Substitutions in a minibinder against a hydrogenase maturation protease

The surface this binder covers on its target, a hydrogenase maturation protease from Gammaproteobacteria, is part helix and part loop. The helices present mainly leucines and alanines, while the loops mix phenylalanines with glycines and charged residues.

Target sequence: MVRSAHPTPMSHKSILILGVGSPFGADRLGWQAVAALERQSLAAQFPDLDIRFEQSDRPGSRLLTLLGQADAAIIIDAMRAGLPAGSVRRFAVDELDAESGLMSTHGFGVADALALGQALGGLPGEMVVVGIEMGEGELAVESQAALLELVQGELGRM

The binder is a 70-residue miniprotein that lays two helices across this surface.

Starting sequence: MSEEIKKKFEKEREKILDDMVYYTKKLLKKLKKSDNKEERKELKKLIKKIRRKFQEELKELDEAEEEALK

Modelled complex:
Amino acid sequence: MVRSAHPTPMSHKSILILGVGSPFGADRLGWQAVAALERQSLAAQFPDLDIRFEQSDRPGSRLLTLLGQADAAIIIDAMRAGLPAGSVRRFAVDELDAESGLMSTHGFGVADALALGQALGGLPGEMVVVGIEMGEGELAVESQAALLELVQGELGRM
Amino acid sequence: MSEEIKKKFEKEREKILDDMVYYTKKLLKKLKKSDNKEERKELKKLIKKIRRKFQEELKELDEAEEEALK
């Protein structure tokens, strides 16, 4: 068994920007958000980071697999917090509560997947969740700008 | 097409079922190895919650399929 006979060249810290959504129903904001962010040349702005963009279906096993491959993650999902449509809000992982309803669904959601990951191990050491308030239609330009600013702030701390 | 829609939803149903079986088995395995009373209690709660959440996801998928087929 060869564990570390020679140091390999170190890659940059790996950051996963993960949009959660569904091909069915109204829950596509996370995917729209990731698509918008992917167009923004974030890798050039943070050359010391290895930034990957992914979209995940609900439910959670693919999400946990993707999270397990990264050093840090920004998870983007729809929320129902009673804010104006398209509002963008940051949550620490310990602020999520599937029973309180902010990010919860009737089915398996991000909060449930994170609880699973905490119990099983393998989650990234740094994680934040970004909620986008549900509304009608596609993600507005103002919301995309707010999302970009928030994500840039998070990436600057990683 | 209606048949393409049904195939997409069938594929998603299989993913949810596979996830439910996979994670339930992993949690049960961890429960069997645990001798800490608090950990065992929390694992039992999590197993029940996770199974309920997967069943709710399956029901939501059924409802979405009905909507898509209208």
């Amino acid at each position: 068994m060869v564990r570390s006979a020679h140091p390999t060249p170190m890659s940059h810290k790996s950051i996963l920007i993960l949009g959660v959504g569904s091909p069915f129903g109204a829950d596509r904001l996370g995917w729209q958000a990731v698509a918008a962010l992917e167009r923004q040349s974030l890798a050039a702005q943070f050359p010391d980071l290895d930034i990957r963009f992914e979209q995940s279906d609900r439910p959670g096993s693919r999400l946990l697999t993707l999270l397990g491959q990264a050093d840090a993650a920004i998870i983007i999902d729809a929320m129902r917090a009673g804010l104006p449509a398209g509002s963008v809000r940051r949550f620490a992982v310990d602020e999520l509560d599937a029973e309180s309803g902010l990010m919860s669904t009737h089915g398996f959601g991000v909060a449930d997947a994170l609880a699973l990951g905490q119990a099983l191990g393998g989650l990234p050491g740094e994680m934040v969740v970004v909620g986008i308030e549900m509304g009608e239609g596609e993600l507005a330009v103002e919301s995309q700008a707010a999302l970009l600013e928030l994500v840039q702030g998070e990436l600057g701390r990683m | 097409m209606s048949e393409e829609i049904k195939k997409k939803f069938e594929k998603e149903r299989e993913k949810i079922l596979d996830d439910m079986v996979y994670y339930t088995k992993k949690l049960l395995k961890k429960l069997k190895k645990s001798d800490n009373k608090e950990e065992r209690k929390e694992l039992k709660k999590l197993i029940k919650k996770i199974r309920r959440k997967f069943q709710e996801e399956l029901k939501e998928l059924d409802e979405a399929e009905e909507e898509a087929l209208k």

Every structure and effect described here is computed by a predictive model, not measured. Each candidate makes one substitution in the current lead, the best design so far, and is compared with it.

The first candidate carries L46F, which is predicted to enhance binding. In the binder's second helix, L46 only grazes the target's A115 and A119. Phenylalanine settles against both and also reaches L116. Alanines leave room on a helix surface, and the larger ring probably fills it. This candidate becomes the current lead.

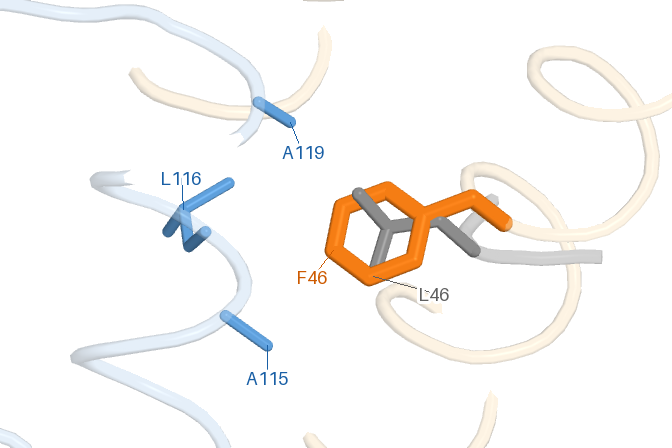
L46F beside the target's A115, L116 and A119, with the old side chain in gray, the new one in orange and target residues in blue. Only one of the repeated predictions is pictured each time, with dashes for its possible hydrogen bonds; a bond that most other predictions lack is treated as absent in the text.

With D19E in the first helix, the binder's modelled hold on the target stays about the same. D19 hydrogen-bonds to both the side chain and the backbone of the target's S61. The longer glutamate loses the backbone bond but keeps the other, at no evident cost in this setting. The lead retains D19.

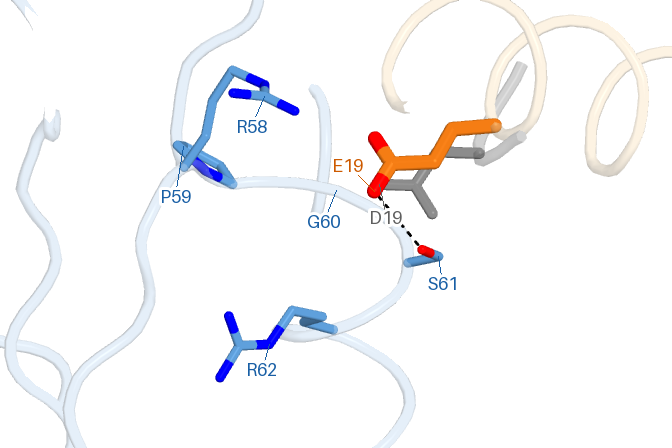
D19E with target residues R58 through R62.

Checked in silico, K53N looks like a downgrade. K53, in the second helix, forms a salt bridge with the target's D112. Asparagine touches D112 and F108 but has no charge to offer. New contacts elsewhere, including a bridge from the binder's K49 to D112, apparently do not make up the loss, so K53 stays.

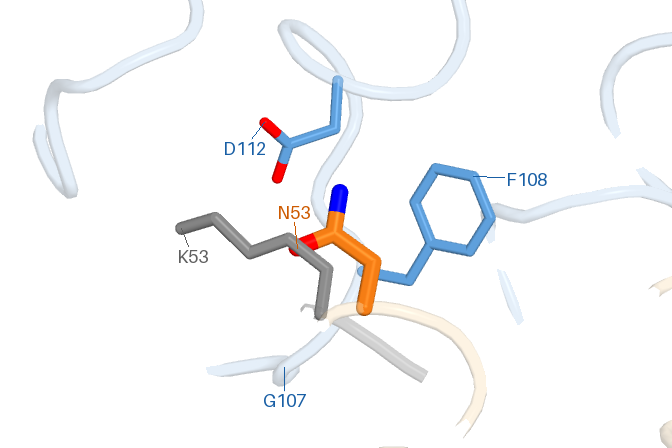
K53N near the target's G107, F108 and D112.

Next comes E12F, which leaves predicted binding essentially unaffected. E12, in the first helix, rests on the target's F24, close to the like charge of D57. Phenylalanine removes that repulsion and adds contact with P23, while the binder's A64 meets F24. These seemingly favorable changes bring no clear gain, and the substitution is not kept.

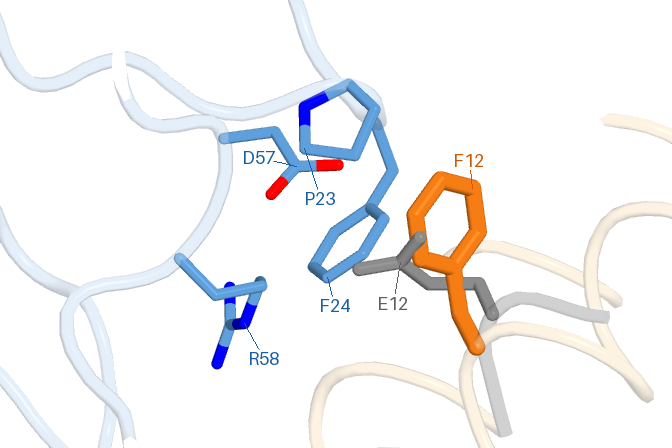
E12F among the target's P23, F24, D57 and R58.

When K26Y is present, the hold is expected to loosen sharply. Both lysine and tyrosine lie against the target's L120 from the first helix, but the neighboring binder residue L27 loses its own contact with L120. The rigid ring may disturb packing that a flexible lysine allows, though the contacts hardly explain so large a drop. K26 remains.

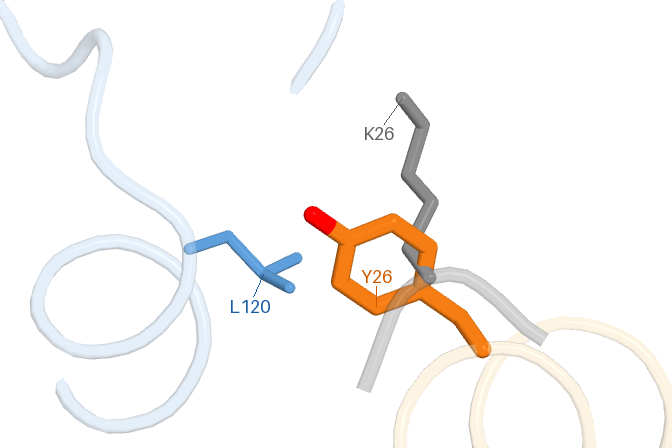
K26Y next to the target's L120.

E60K also comes out as a downgrade in the model. From the second helix, E60 hydrogen-bonds to the target's H106 and to the backbone of G107. Lysine gives these up for a backbone bond to T105. Despite new contacts along the first helix, the loop seems better served by an acceptor than by a positively charged donor, and the lead keeps E60.

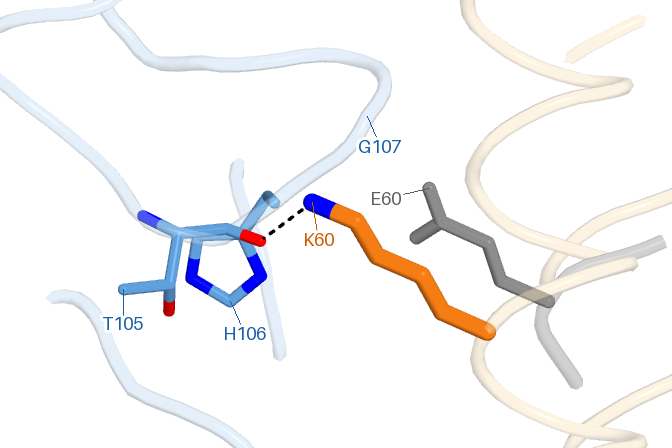
E60K along the target's T105, H106 and G107.

The next candidate tests I50R, and predicted binding is greatly diminished. I50, in the second helix, sits against the target's F108. The model cannot place the arginine variant with confidence, so its contacts are unknown. A long, charged side chain is plausibly hard to accommodate in this nonpolar spot. The substitution is dropped.

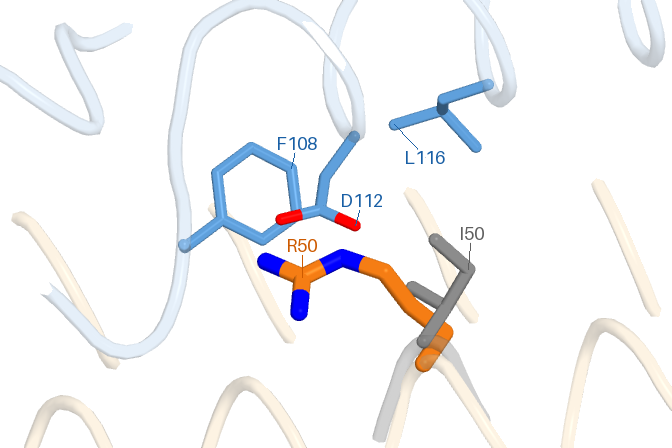
I50R overlaid on the current lead's pose, with the target's F108, D112 and L116.

With Y23F, the computed hold tightens. Y23, in the first helix, lies on the target's L64, L116 and L120. Phenylalanine keeps these contacts and adds G60 and S61. The binder's I16 also reaches R58, and its I50 reaches L116. Removing the hydroxyl probably lets the ring sit more snugly among the leucines. The current lead now carries L46F and Y23F.

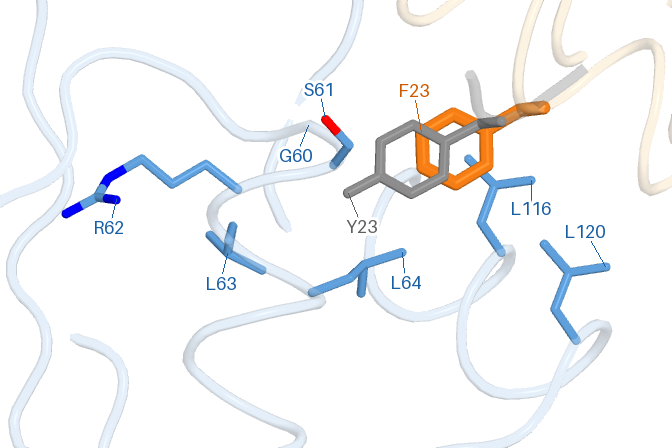
Y23F with the target's G60 through L64, L116 and L120.

In silico, E57M is a step down. The binder's E57, in the second helix, touches the target's F108 and forms a salt bridge with R58. Methionine touches both but cannot pair with the arginine's charge, which suggests that nonpolar contact alone is a poor replacement here. E57 is retained.

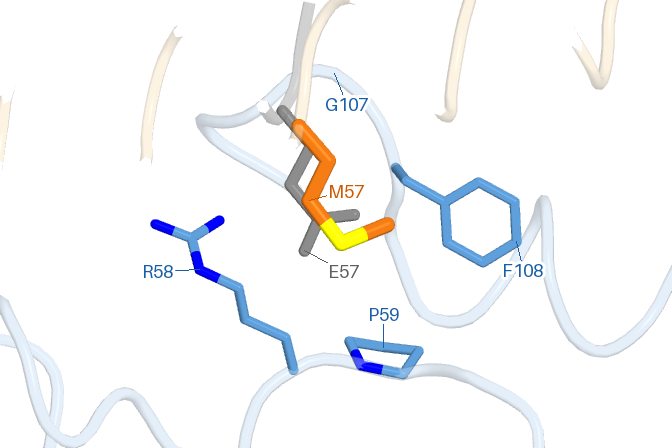
E57M beside the target's R58, P59, G107 and F108.

Position 12 is examined with E12Y, and predicted binding is enhanced. In the current lead, E12 touches the target's F24 and bridges to R58, but still sits near the negative D57. Tyrosine trades the bridge for packing across P23, F24, D57 and R58, and hydrogen-bonds to the backbone of D57. Since phenylalanine made little difference in an earlier lead, the hydroxyl may be what makes the ring worthwhile. E12Y joins the current lead.

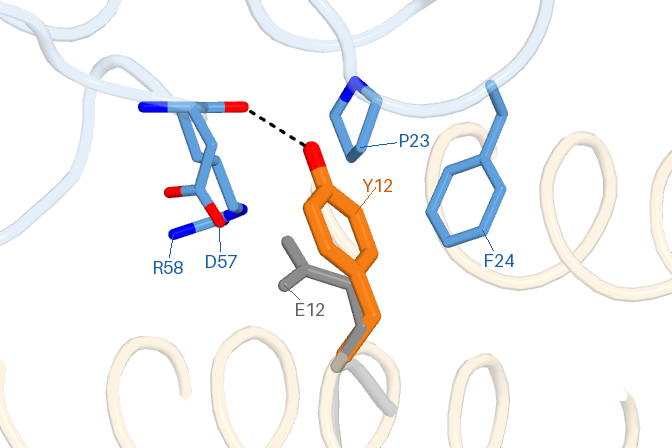
E12Y among the target's P23, F24, D57 and R58.

Given F54M, the hold is expected to remain much as it is. Either side chain reaches from the second helix to the target's F108, so this contact appears to need nonpolar bulk more than an aromatic ring. With nothing gained, F54 stays.

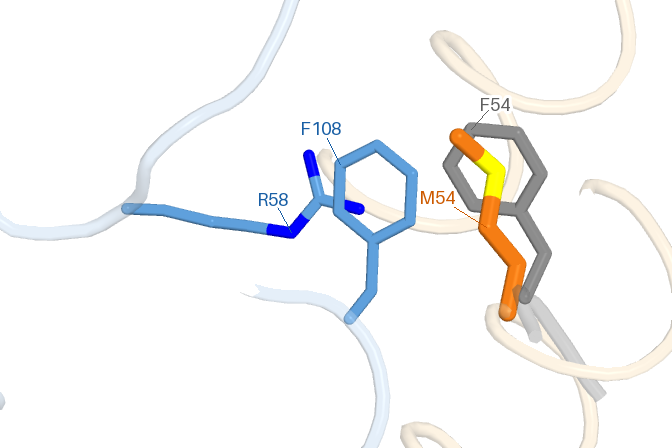
F54M near the target's R58 and F108.

Y12V registers as a downgrade in the model. Of the target residues that tyrosine covers, valine touches only P23, and the bond to the D57 backbone is gone. The binder's K8 also leaves F24, while new contacts appear with A98, E99 and another side of the binder's approach to F24, through A64. Valine is probably too short to span these loops, and Y12 is kept.

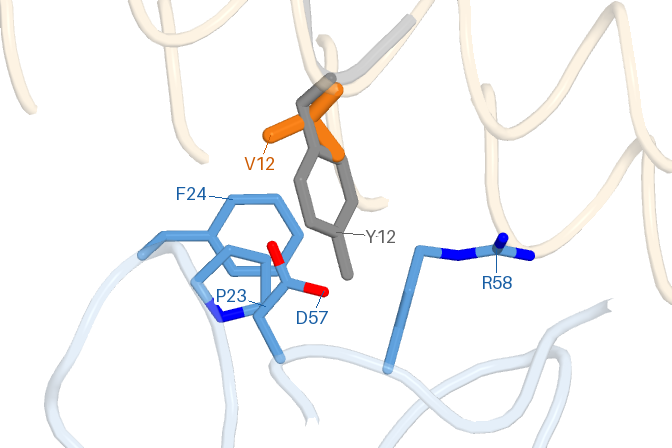
Y12V with the target's P23, F24, D57 and R58.

Another candidate introduces F46Y, which greatly diminishes predicted binding. Tyrosine touches the target's L116 and hydrogen-bonds to its backbone, but loses the packing that phenylalanine has with A115 and A119. Elsewhere, the binder's K49 bridges to E99 and its E57 leaves F108. The hydroxyl may push the ring off the alanines, so a new hydrogen bond need not be a net gain. F46 stays.

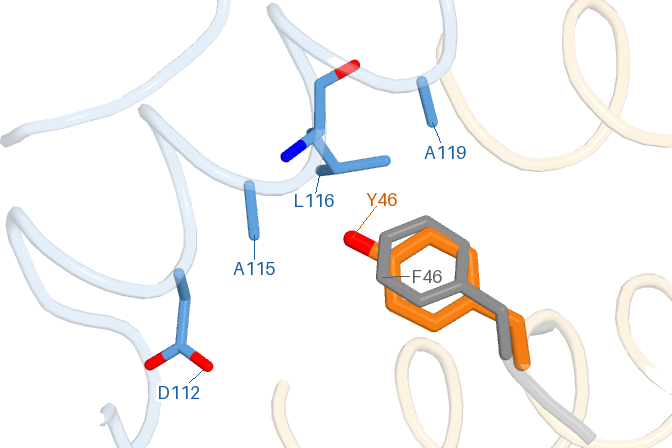
F46Y beside the target's D112, A115, L116 and A119.

With K11E, the modelled hold barely changes. Neither residue at this first-helix position makes lasting contact with the target, which probably explains why even a charge reversal passes unnoticed. The lead keeps K11.

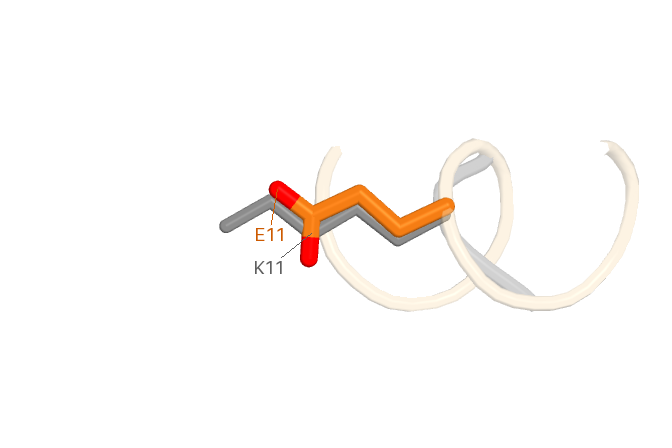
K11E, with no target residue close enough to be drawn.

Checked in the current lead, D19E looks like a computed downgrade. By now D19 packs against the target's R58 and G60 and forms a salt bridge with R58, besides bonding to S61. Glutamate preserves only the S61 interactions. The same substitution was neutral earlier, perhaps because the aspartate then had less to lose, so a result in one lead need not carry over to another. D19 is retained.

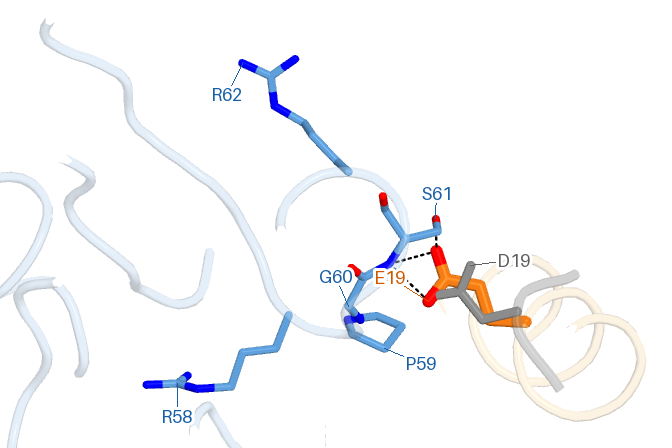
D19E with target residues R58 through R62.

The next substitution is I50L, and predicted binding is greatly diminished. Isoleucine contacts the target's L116 in this lead, whereas leucine contacts F108 instead. The two differ only in branching, so together with the arginine result this suggests a site sensitive to shape as well as polarity. The shift alone does not account for the size of the effect. I50 stays.

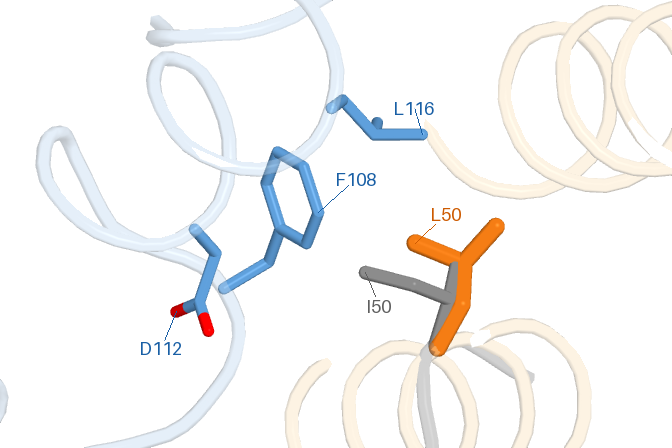
I50L near the target's F108, D112 and L116.

When K8R is present, the predicted hold is about the same. K8, early in the first helix, rests on the target's F24, while arginine only brushes P23 and F24. This contact seems to contribute little, and the lead is unchanged.

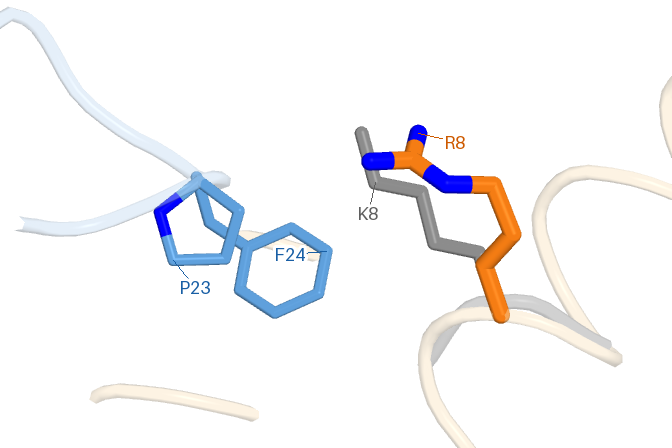
K8R next to the target's P23 and F24.

In silico, I16E proves a downgrade. I16, in the first helix, packs against the target's R58. Glutamate might seem a natural partner for arginine, yet it scarcely reaches it. The binder's Y12 also loses R58 and its bond to the D57 backbone, and D19 loses its salt bridge, though the binder's E57 gains a backbone bond to F108. Isoleucine may hold the arginine in place for its neighbors, and it is kept.

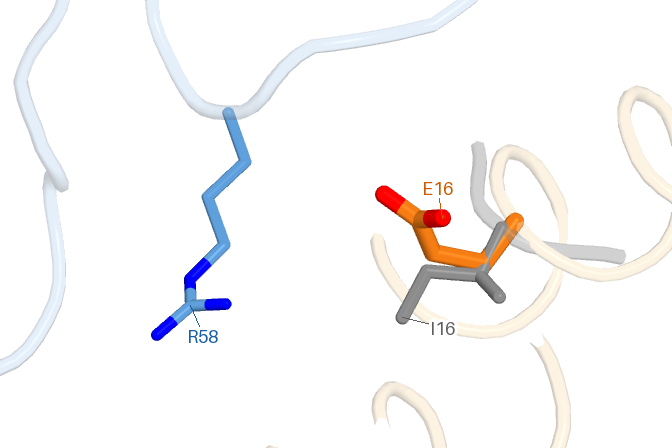
I16E beside the target's R58.

The best design overall combines E12Y, Y23F and L46F. It is predicted to bind far better than the starting design, and its interface is modelled with confidence.

Final sequence: MSEEIKKKFEKYREKILDDMVYFTKKLLKKLKKSDNKEERKELKKFIKKIRRKFQEELKELDEAEEEALK

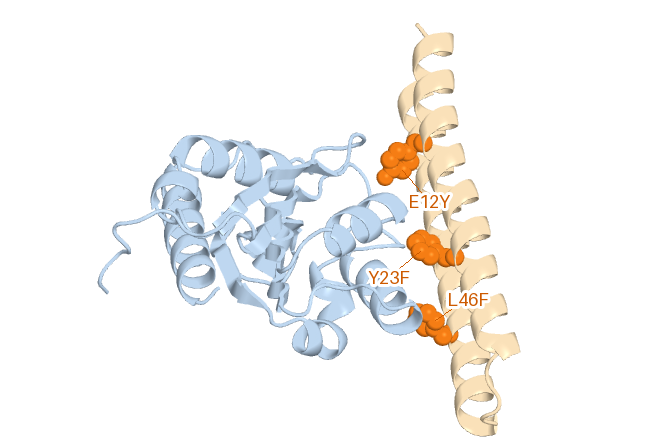
The whole final complex, with the target in pale blue, the binder in pale orange and the side chains that differ from the start as orange spheres.

Against the target's helical patch of L64, A115, L116, A119 and L120, the predictions favor closely fitting nonpolar side chains: phenylalanine at binder positions 23 and 46, and isoleucine at 50. They disfavor tyrosine at 23, 26 and 46, and both arginine and leucine at 50. Position 54, facing the target's F108, accepts phenylalanine or methionine.

On the loops, the predictions favor a mix of packing and specific polar partners. Tyrosine at binder position 12 spans the target's P23, F24, D57 and R58, where valine falls short. Around the target's R58, the preferred set is isoleucine at 16, aspartate at 19 and glutamate at 57, with no further acid at 16. The binder's K53 pairs with the target's D112 and its E60 with the H106 and G107 loop, so removing or reversing those charges is best avoided. Binder positions 8 and 11 tolerate the changes tried but show no predicted gain.